Researcher: The target is the energy transducer TonB from Desulfovibrio sp.

Target sequence: MEAPDTTVGGGGLNDVYMGQVMLAVRPNWSFTSATRLNLVCVVRVKVNLQGEVEKVDVTQSSGNAQYDSSAANAIWRTSRAGAFPPPPSEQYTELDLVFTLNELMGR

Starting nanobody: QVQLQESGGGLVQAGGSLRLSCAASGNTSRILNMGWYRQAPGKERELVAGITINGVIDYADSVKGRFTISRDNAKNTVYLQMNSLKPEDTAVYYCAVRKLVSPPRSRLRDYWGQGTQVTVSS

The two are predicted to dock like this:
Amino acid sequence: MEAPDTTVGGGGLNDVYMGQVMLAVRPNWSFTSATRLNLVCVVRVKVNLQGEVEKVDVTQSSGNAQYDSSAANAIWRTSRAGAFPPPPSEQYTELDLVFTLNELMGR
Amino acid sequence: QVQLQESGGGLVQAGGSLRLSCAASGNTSRILNMGWYRQAPGKERELVAGITINGVIDYADSVKGRFTISRDNAKNTVYLQMNSLKPEDTAVYYCAVRKLVSPPRSRLRDYWGQGTQVTVSS
């Protein structure tokens, strides 16, 4: 089992950075569907210290290929726009991002 | 935080069947997936079967067609039906869950059971 992507203790630098990442990614996310399922996928992201995304891998599928692709595409768009926050240290260069449809839709 | 209780292991002859159960208790909110891993002596722990919150199932190639994972969300319980057992299935089987813990929502934590021995005699 790999070490978790998170830090113990909450409220520290890890919480701030991960929040900044999701704030930067969310505007670049779009998904059009009438589904009422709360789709969840997990995406592993490798990013360098300059904030350039190097790899995006859907490590837990939602079961909806279009939703999974929407999450991966949001990350790539954020990187291409130069908006992905640079990691504060090497321990933040591999991230697990959880895309929960209800949370992304504000419901 | 999350406690996992496995049951159903034991000794069985080749060709036989066992059903493992794993009940999750404690803070079971935001479980993203549950599954079974196994570890034989001298080998690395390997995924046997997993099921996500959305019902996506994954099996190790070595067990496809013989093992079936299922879950009862109301009881936070996952099951592994193991049919056509072979001596090479002998291992300690571990239940595992991965959940999102606060804060932030991108924090993932893995929880493991104590393990249950499955022994398949030839």

Modeller: The structures are computer models, and every effect on binding is predicted from them rather than measured.

Researcher: Numbering sequentially along each chain, the first trial is R107S in the binder's CDR3. What happens?

Modeller: It gives a large predicted loss. R107 only brushes the target's T7, G9, G10, N14 and D15, and the serine variant cannot be placed reliably. Such light contacts explain little, though a positive charge near acidic D15 may matter.

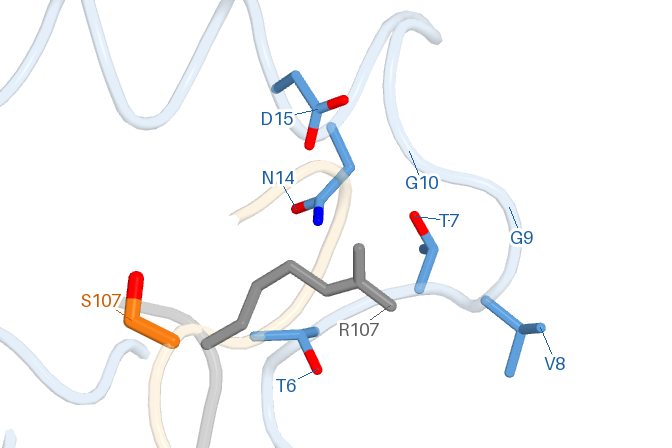
R107S laid onto the earlier pose, with the old side chain gray, the new one orange and target residues, including G10, N14 and D15, blue. Here and below, any dashes link polar atoms that lie close in one sampled model; the discussion ignores those that don't recur across predictions.

Researcher: What about its neighbour, with L108F?

Modeller: Computed binding goes down sharply. Leucine rests against D96 and V98 on a target strand. The variant's pose is uncertain, but a rigid aromatic ring may fit that surface poorly.

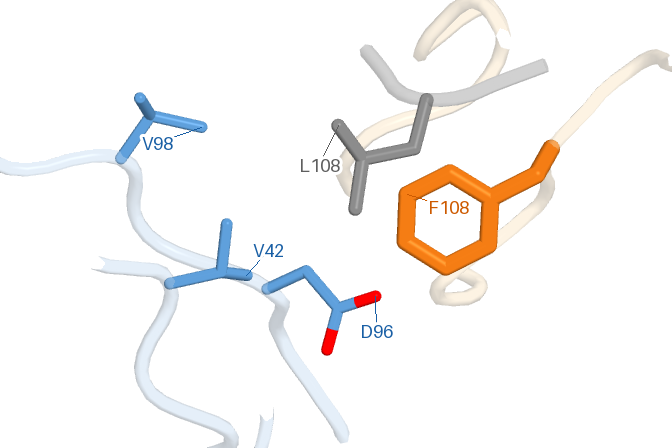
L108F beside target V42, D96 and V98.

Researcher: And N54R in CDR2?

Modeller: Predicted affinity decreases greatly. Asparagine hydrogen-bonds to the backbone of target N38 and V40 and lies against S62. The variant has no dependable pose; arginine is probably too long to reproduce the short amide's bonds.

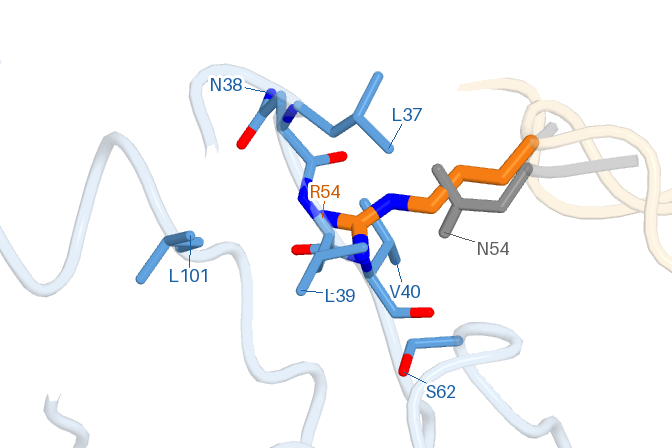
N54R laid onto the earlier pose, near target N38, V40 and S62.

Researcher: How does I53F fare in the same loop?

Modeller: It is predicted to impair binding severely. Isoleucine makes a hydrophobic contact with target V40. Phenylalanine is also hydrophobic, so shape is the likelier problem, although its placement is unresolved.

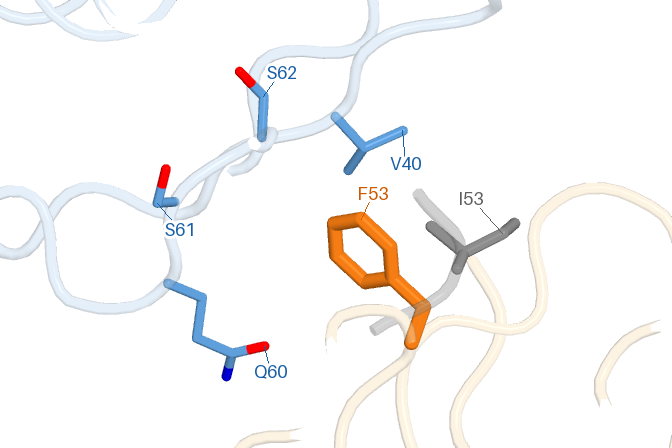
I53F with target V40, Q60, S61 and S62.

Researcher: What does R30K do in CDR1?

Modeller: It brings a large predicted loss. Arginine forms a salt bridge with target E103. Lysine keeps the charge but has less reach and fewer ways to donate hydrogen bonds. That could matter here, but there is no trustworthy pose to confirm it.

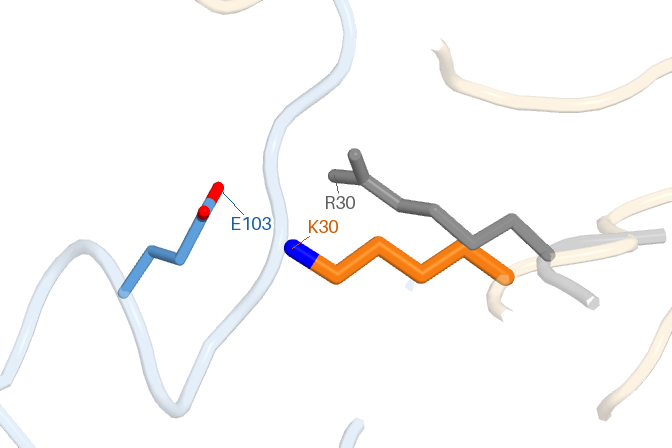
R30K and target E103.

Researcher: Back in CDR3, what about S106T?

Modeller: Computed binding goes down. Serine sits against target M18. Threonine keeps the hydroxyl and adds a methyl group that might crowd the site, though the model cannot position this variant with confidence.

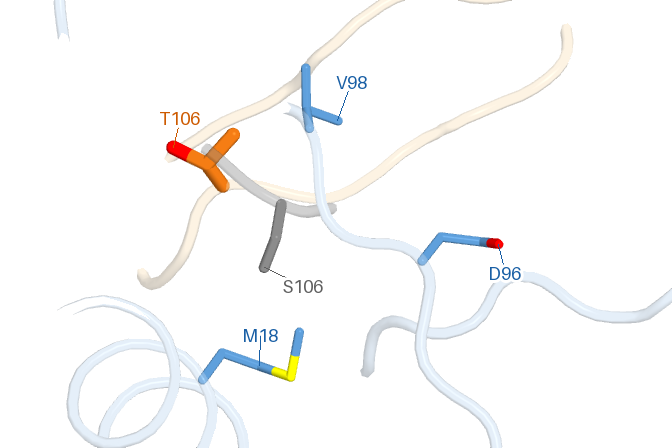
S106T laid onto the earlier pose, near target M18, D96 and V98.

Researcher: And R107N?

Modeller: This is predicted to diminish binding greatly. Arginine's glancing contacts around target G10 and D15 give way to an uncertain pose. Asparagine, like serine, is shorter and neutral, which suggests that length or charge counts here.

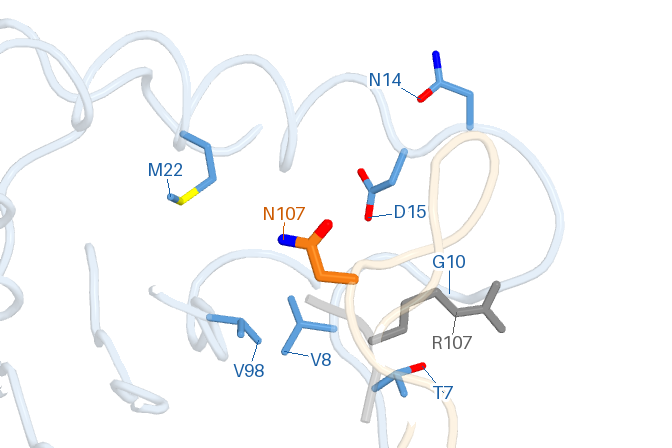
R107N with target residues including G10, N14 and D15.

Researcher: What comes of R105V, also in CDR3?

Modeller: A large predicted gain, making this the current lead. Arginine lies against target E103 and forms a salt bridge with it, whereas valine settles against M18 and G19 on a target helix. A compact nonpolar contact there appears to be worth more than the charge pair.

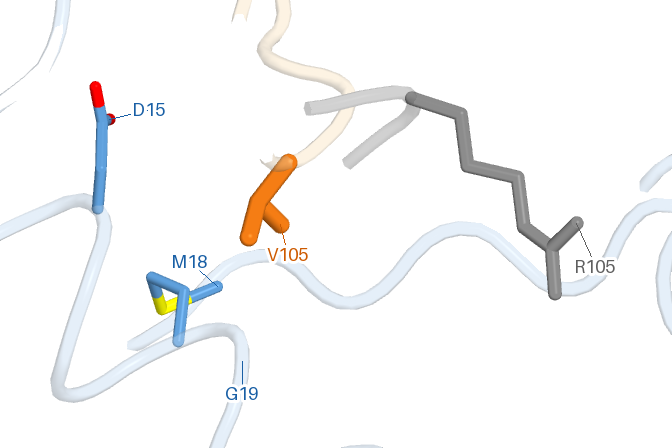
R105V near target D15, M18 and G19, with the old binder laid onto the new pose.

Researcher: What if that valine then changes, as V105L?

Modeller: Predicted affinity decreases steeply, so valine stays. Leucine still meets target M18 but touches D15 instead of G19. Glycine leaves room for a close approach to the helix, which short, branched valine may exploit better than leucine or arginine.

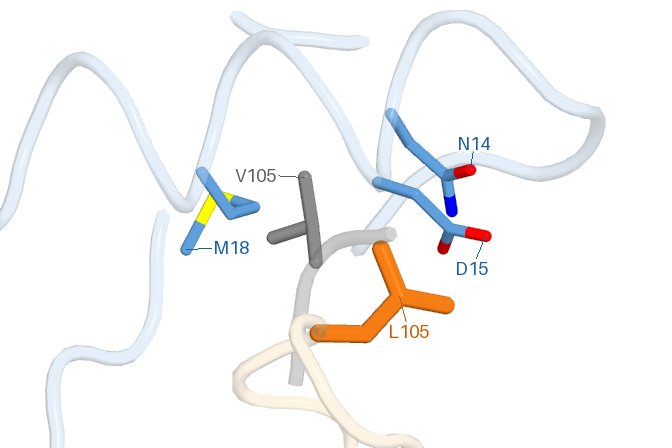
V105L near target N14, D15 and M18, with the old binder laid onto the new pose.

Researcher: How about R98H at the start of CDR3?

Modeller: Computed binding goes down a long way. The binder's R98 only grazes target E2, and the histidine variant has no reliable pose. The contacts do not explain so large an effect.

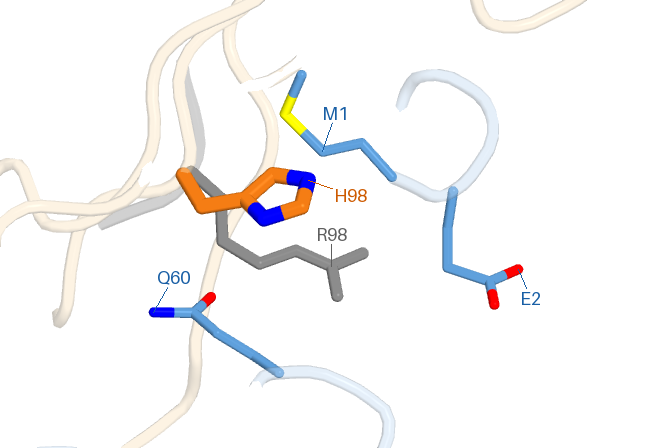
R98H laid onto the earlier pose, near target M1, E2 and Q60.

Researcher: And L32F in CDR1?

Modeller: The predicted loss is large. L32 hydrogen-bonds through its backbone to target Q60 and rests on target V98. Where phenylalanine would sit is unclear, but its bulk could disturb both the packing and the backbone's position.

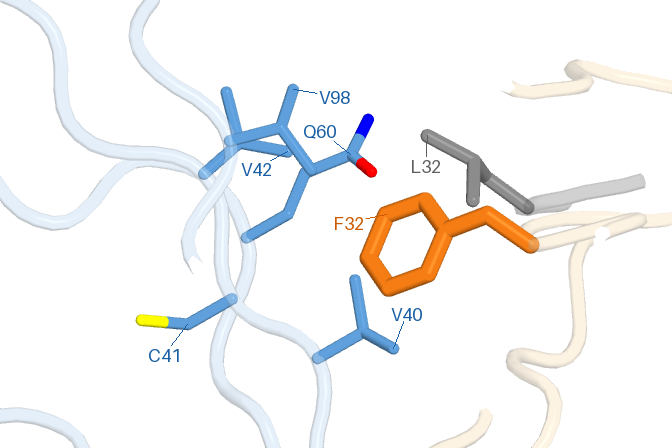
L32F among target V40, V42, Q60 and V98.

Researcher: What does L108M do in CDR3?

Modeller: It is predicted to impair binding strongly. Methionine keeps leucine's contacts with target D96 and V98 and also reaches V42, but the backbone hydrogen bond from binder L32 to target Q60 disappears. Together with the phenylalanine result, this suggests that leucine's shape lets the surrounding interface seat properly.

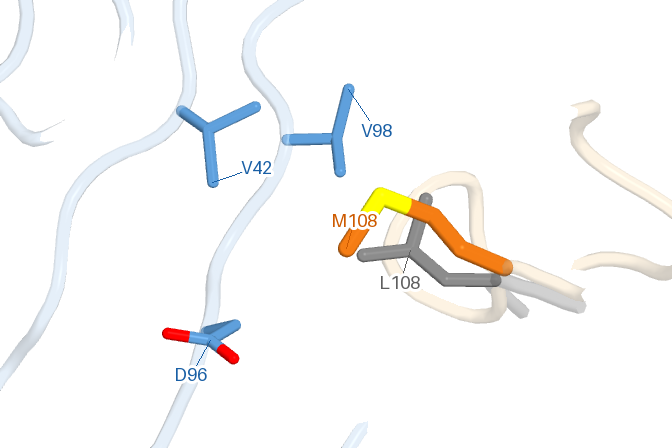
L108M beside target V42, D96 and V98.

Researcher: What about P104A in that loop?

Modeller: Predicted affinity increases, and the change joins R105V in the current lead. Proline skims target D15, and alanine only skims G19, M22 and E103. Elsewhere, binder S106 gains packing against target L97 and V98 and a hydrogen bond to the V98 backbone, while binder R30 loses its salt bridge to E103. Removing proline's constraint may let the loop settle against the target strand.

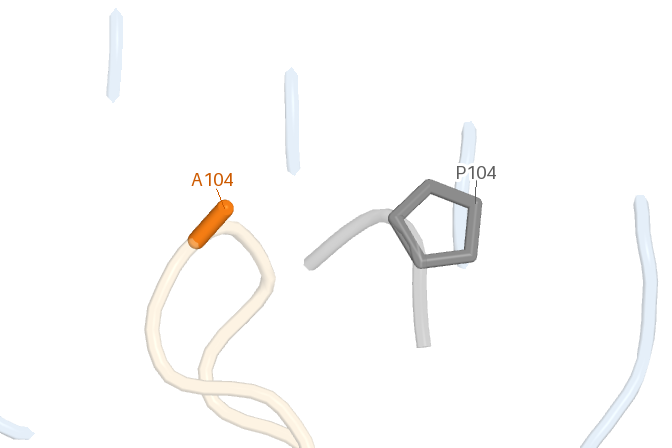
P104A with the old binder laid onto the new pose and no target residue close enough to draw.

Researcher: And D58N in CDR2?

Modeller: Computed binding goes up, so this change is carried forward too. Neither residue has a steady target contact, and binder R98 loses its packing against target P4. The change removes a negative charge, but the contacts do not account for the result.

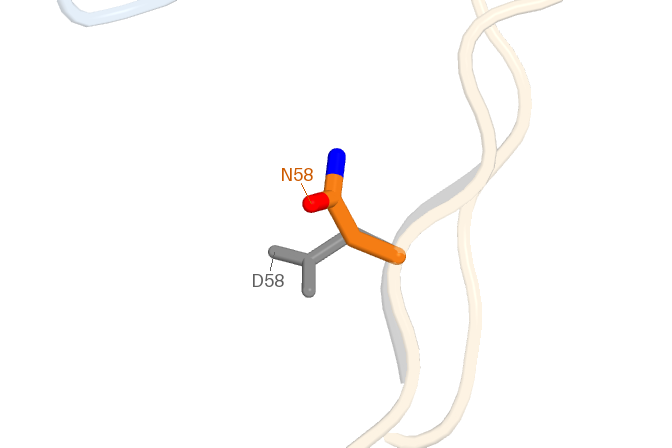
D58N, with no target residue near enough to show.

Researcher: How does P103V fare in CDR3?

Modeller: Predicted affinity is about the same, and the current lead keeps proline. Either side chain lies against target E103. With valine, binder R98 regains its contact with target P4 and binder D110 hydrogen-bonds to the backbone of target D5, apparently with little net benefit.

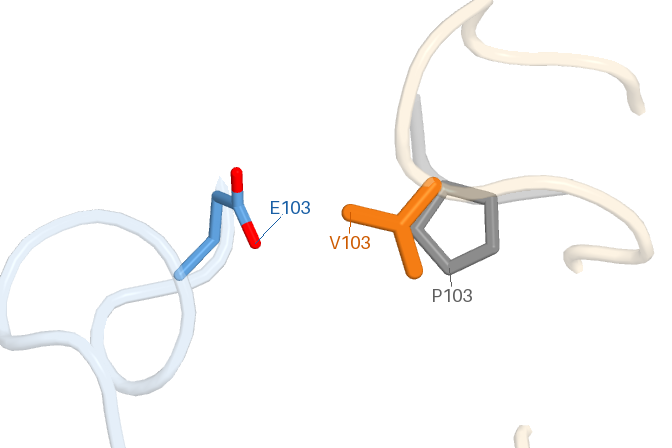
Binder change P103V beside target E103.

Researcher: What does R107N do on the current lead?

Modeller: It gives a predicted loss. In this design, arginine rests against target G10 and forms a salt bridge with D15. Asparagine hydrogen-bonds to D15 and the G10 backbone instead, while binder P103 loses its packing with target E103, and binder S106 with target V98. Neutral hydrogen bonds seem an incomplete substitute for the charge pair.

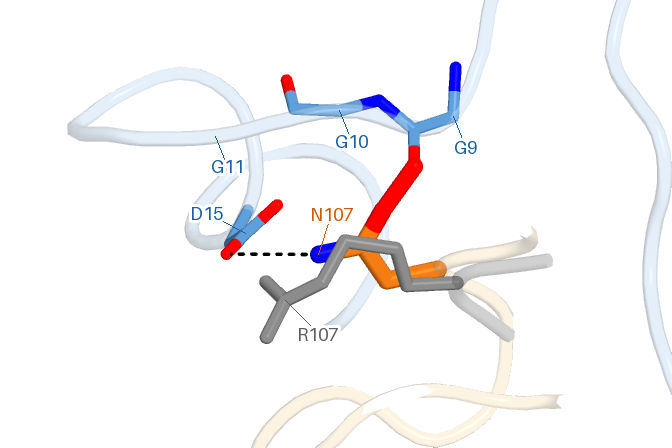
R107N with target G9, G10, G11 and D15.

Researcher: And L100H, also in CDR3?

Modeller: That is predicted to diminish binding. Both side chains contact target V98. Binder S106 gains a contact with target M22 and a hydrogen bond to the D96 backbone, and binder D110 bonds to the backbone of target D5. However, S106 loses its packing with target L97 and V98, and binder N54 with target L39. Nonpolar leucine probably suits V98 better, and the new bonds seem not to repay the lost packing.

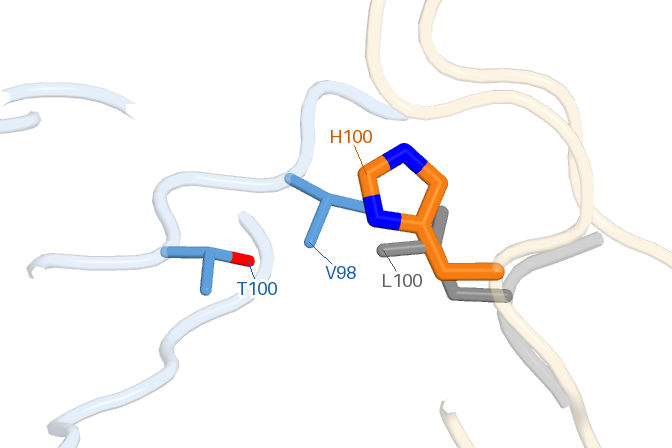
L100H beside target V98 and T100.

Researcher: What about V56I in CDR2?

Modeller: Computed binding is essentially unchanged, so valine stays. It lightly touches the target loop at S61, S62 and G63, and isoleucine sits more firmly against S62 and G63. Extra nonpolar contact may be worth little on this small, polar patch.

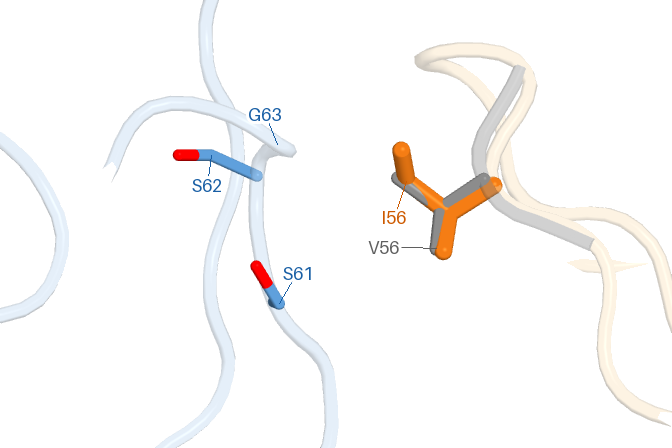
V56I beside target S61, S62 and G63.

Researcher: And R107Y in CDR3?

Modeller: Predicted affinity decreases. Tyrosine lies against target G9 and N14, giving up arginine's G10 contact and D15 salt bridge, and binder P103 loses its packing with target E103. Large and small neutral replacements all fall short, which points to the positive charge.

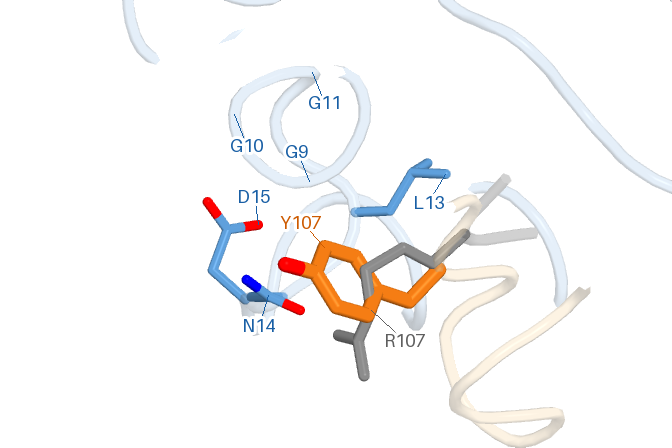
R107Y with target residues including G9, G10, N14 and D15.

Researcher: Which design comes out best overall?

Modeller: The one carrying R105V, P104A and D58N, with a large predicted gain over the start and a confidently modelled interface.

Its sequence: QVQLQESGGGLVQAGGSLRLSCAASGNTSRILNMGWYRQAPGKERELVAGITINGVINYADSVKGRFTISRDNAKNTVYLQMNSLKPEDTAVYYCAVRKLVSPAVSRLRDYWGQGTQVTVSS

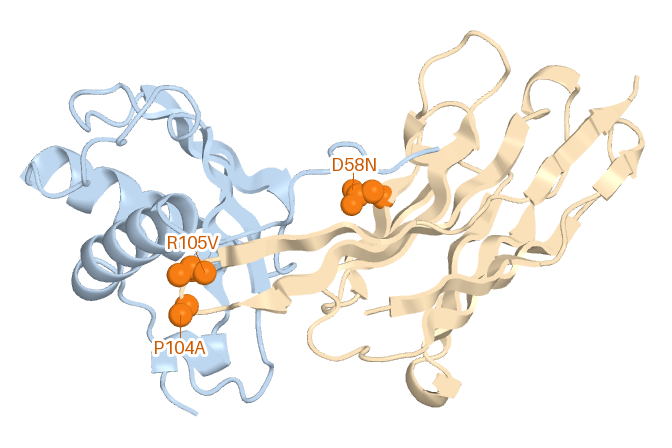
The whole final complex, with the target pale blue, the binder pale orange and the side chains that differ from the start as orange spheres.

Researcher: What does this target want from a binder?

Modeller: The predictions favor aliphatic side chains of well-matched size on the target's strands: binder L32, L100 and L108 around target V98, and binder I53 against target V40. They favor short polar residues where the target's backbone is available, with binder N54 bonding to target N38 and V40, and binder S106 to target V98. Target Q60 is held by the binder's L32 backbone, N33 and T52, though the latter two are never varied.

Facing the target helix, they favor a compact valine at binder position 105 against M18, an arginine at 107 paired with D15, and alanine over proline at 104. Asparagine at binder position 58 and arginine at 98 are preferred for reasons the contacts leave open.

They disfavor phenylalanine at binder positions 32, 53 and 108, methionine at 108, histidine at 100, larger side chains at 54, 105 and 106, and neutral residues at 107. Lysine at 30 is also disfavored in the starting design, although the best design does without that position's salt bridge.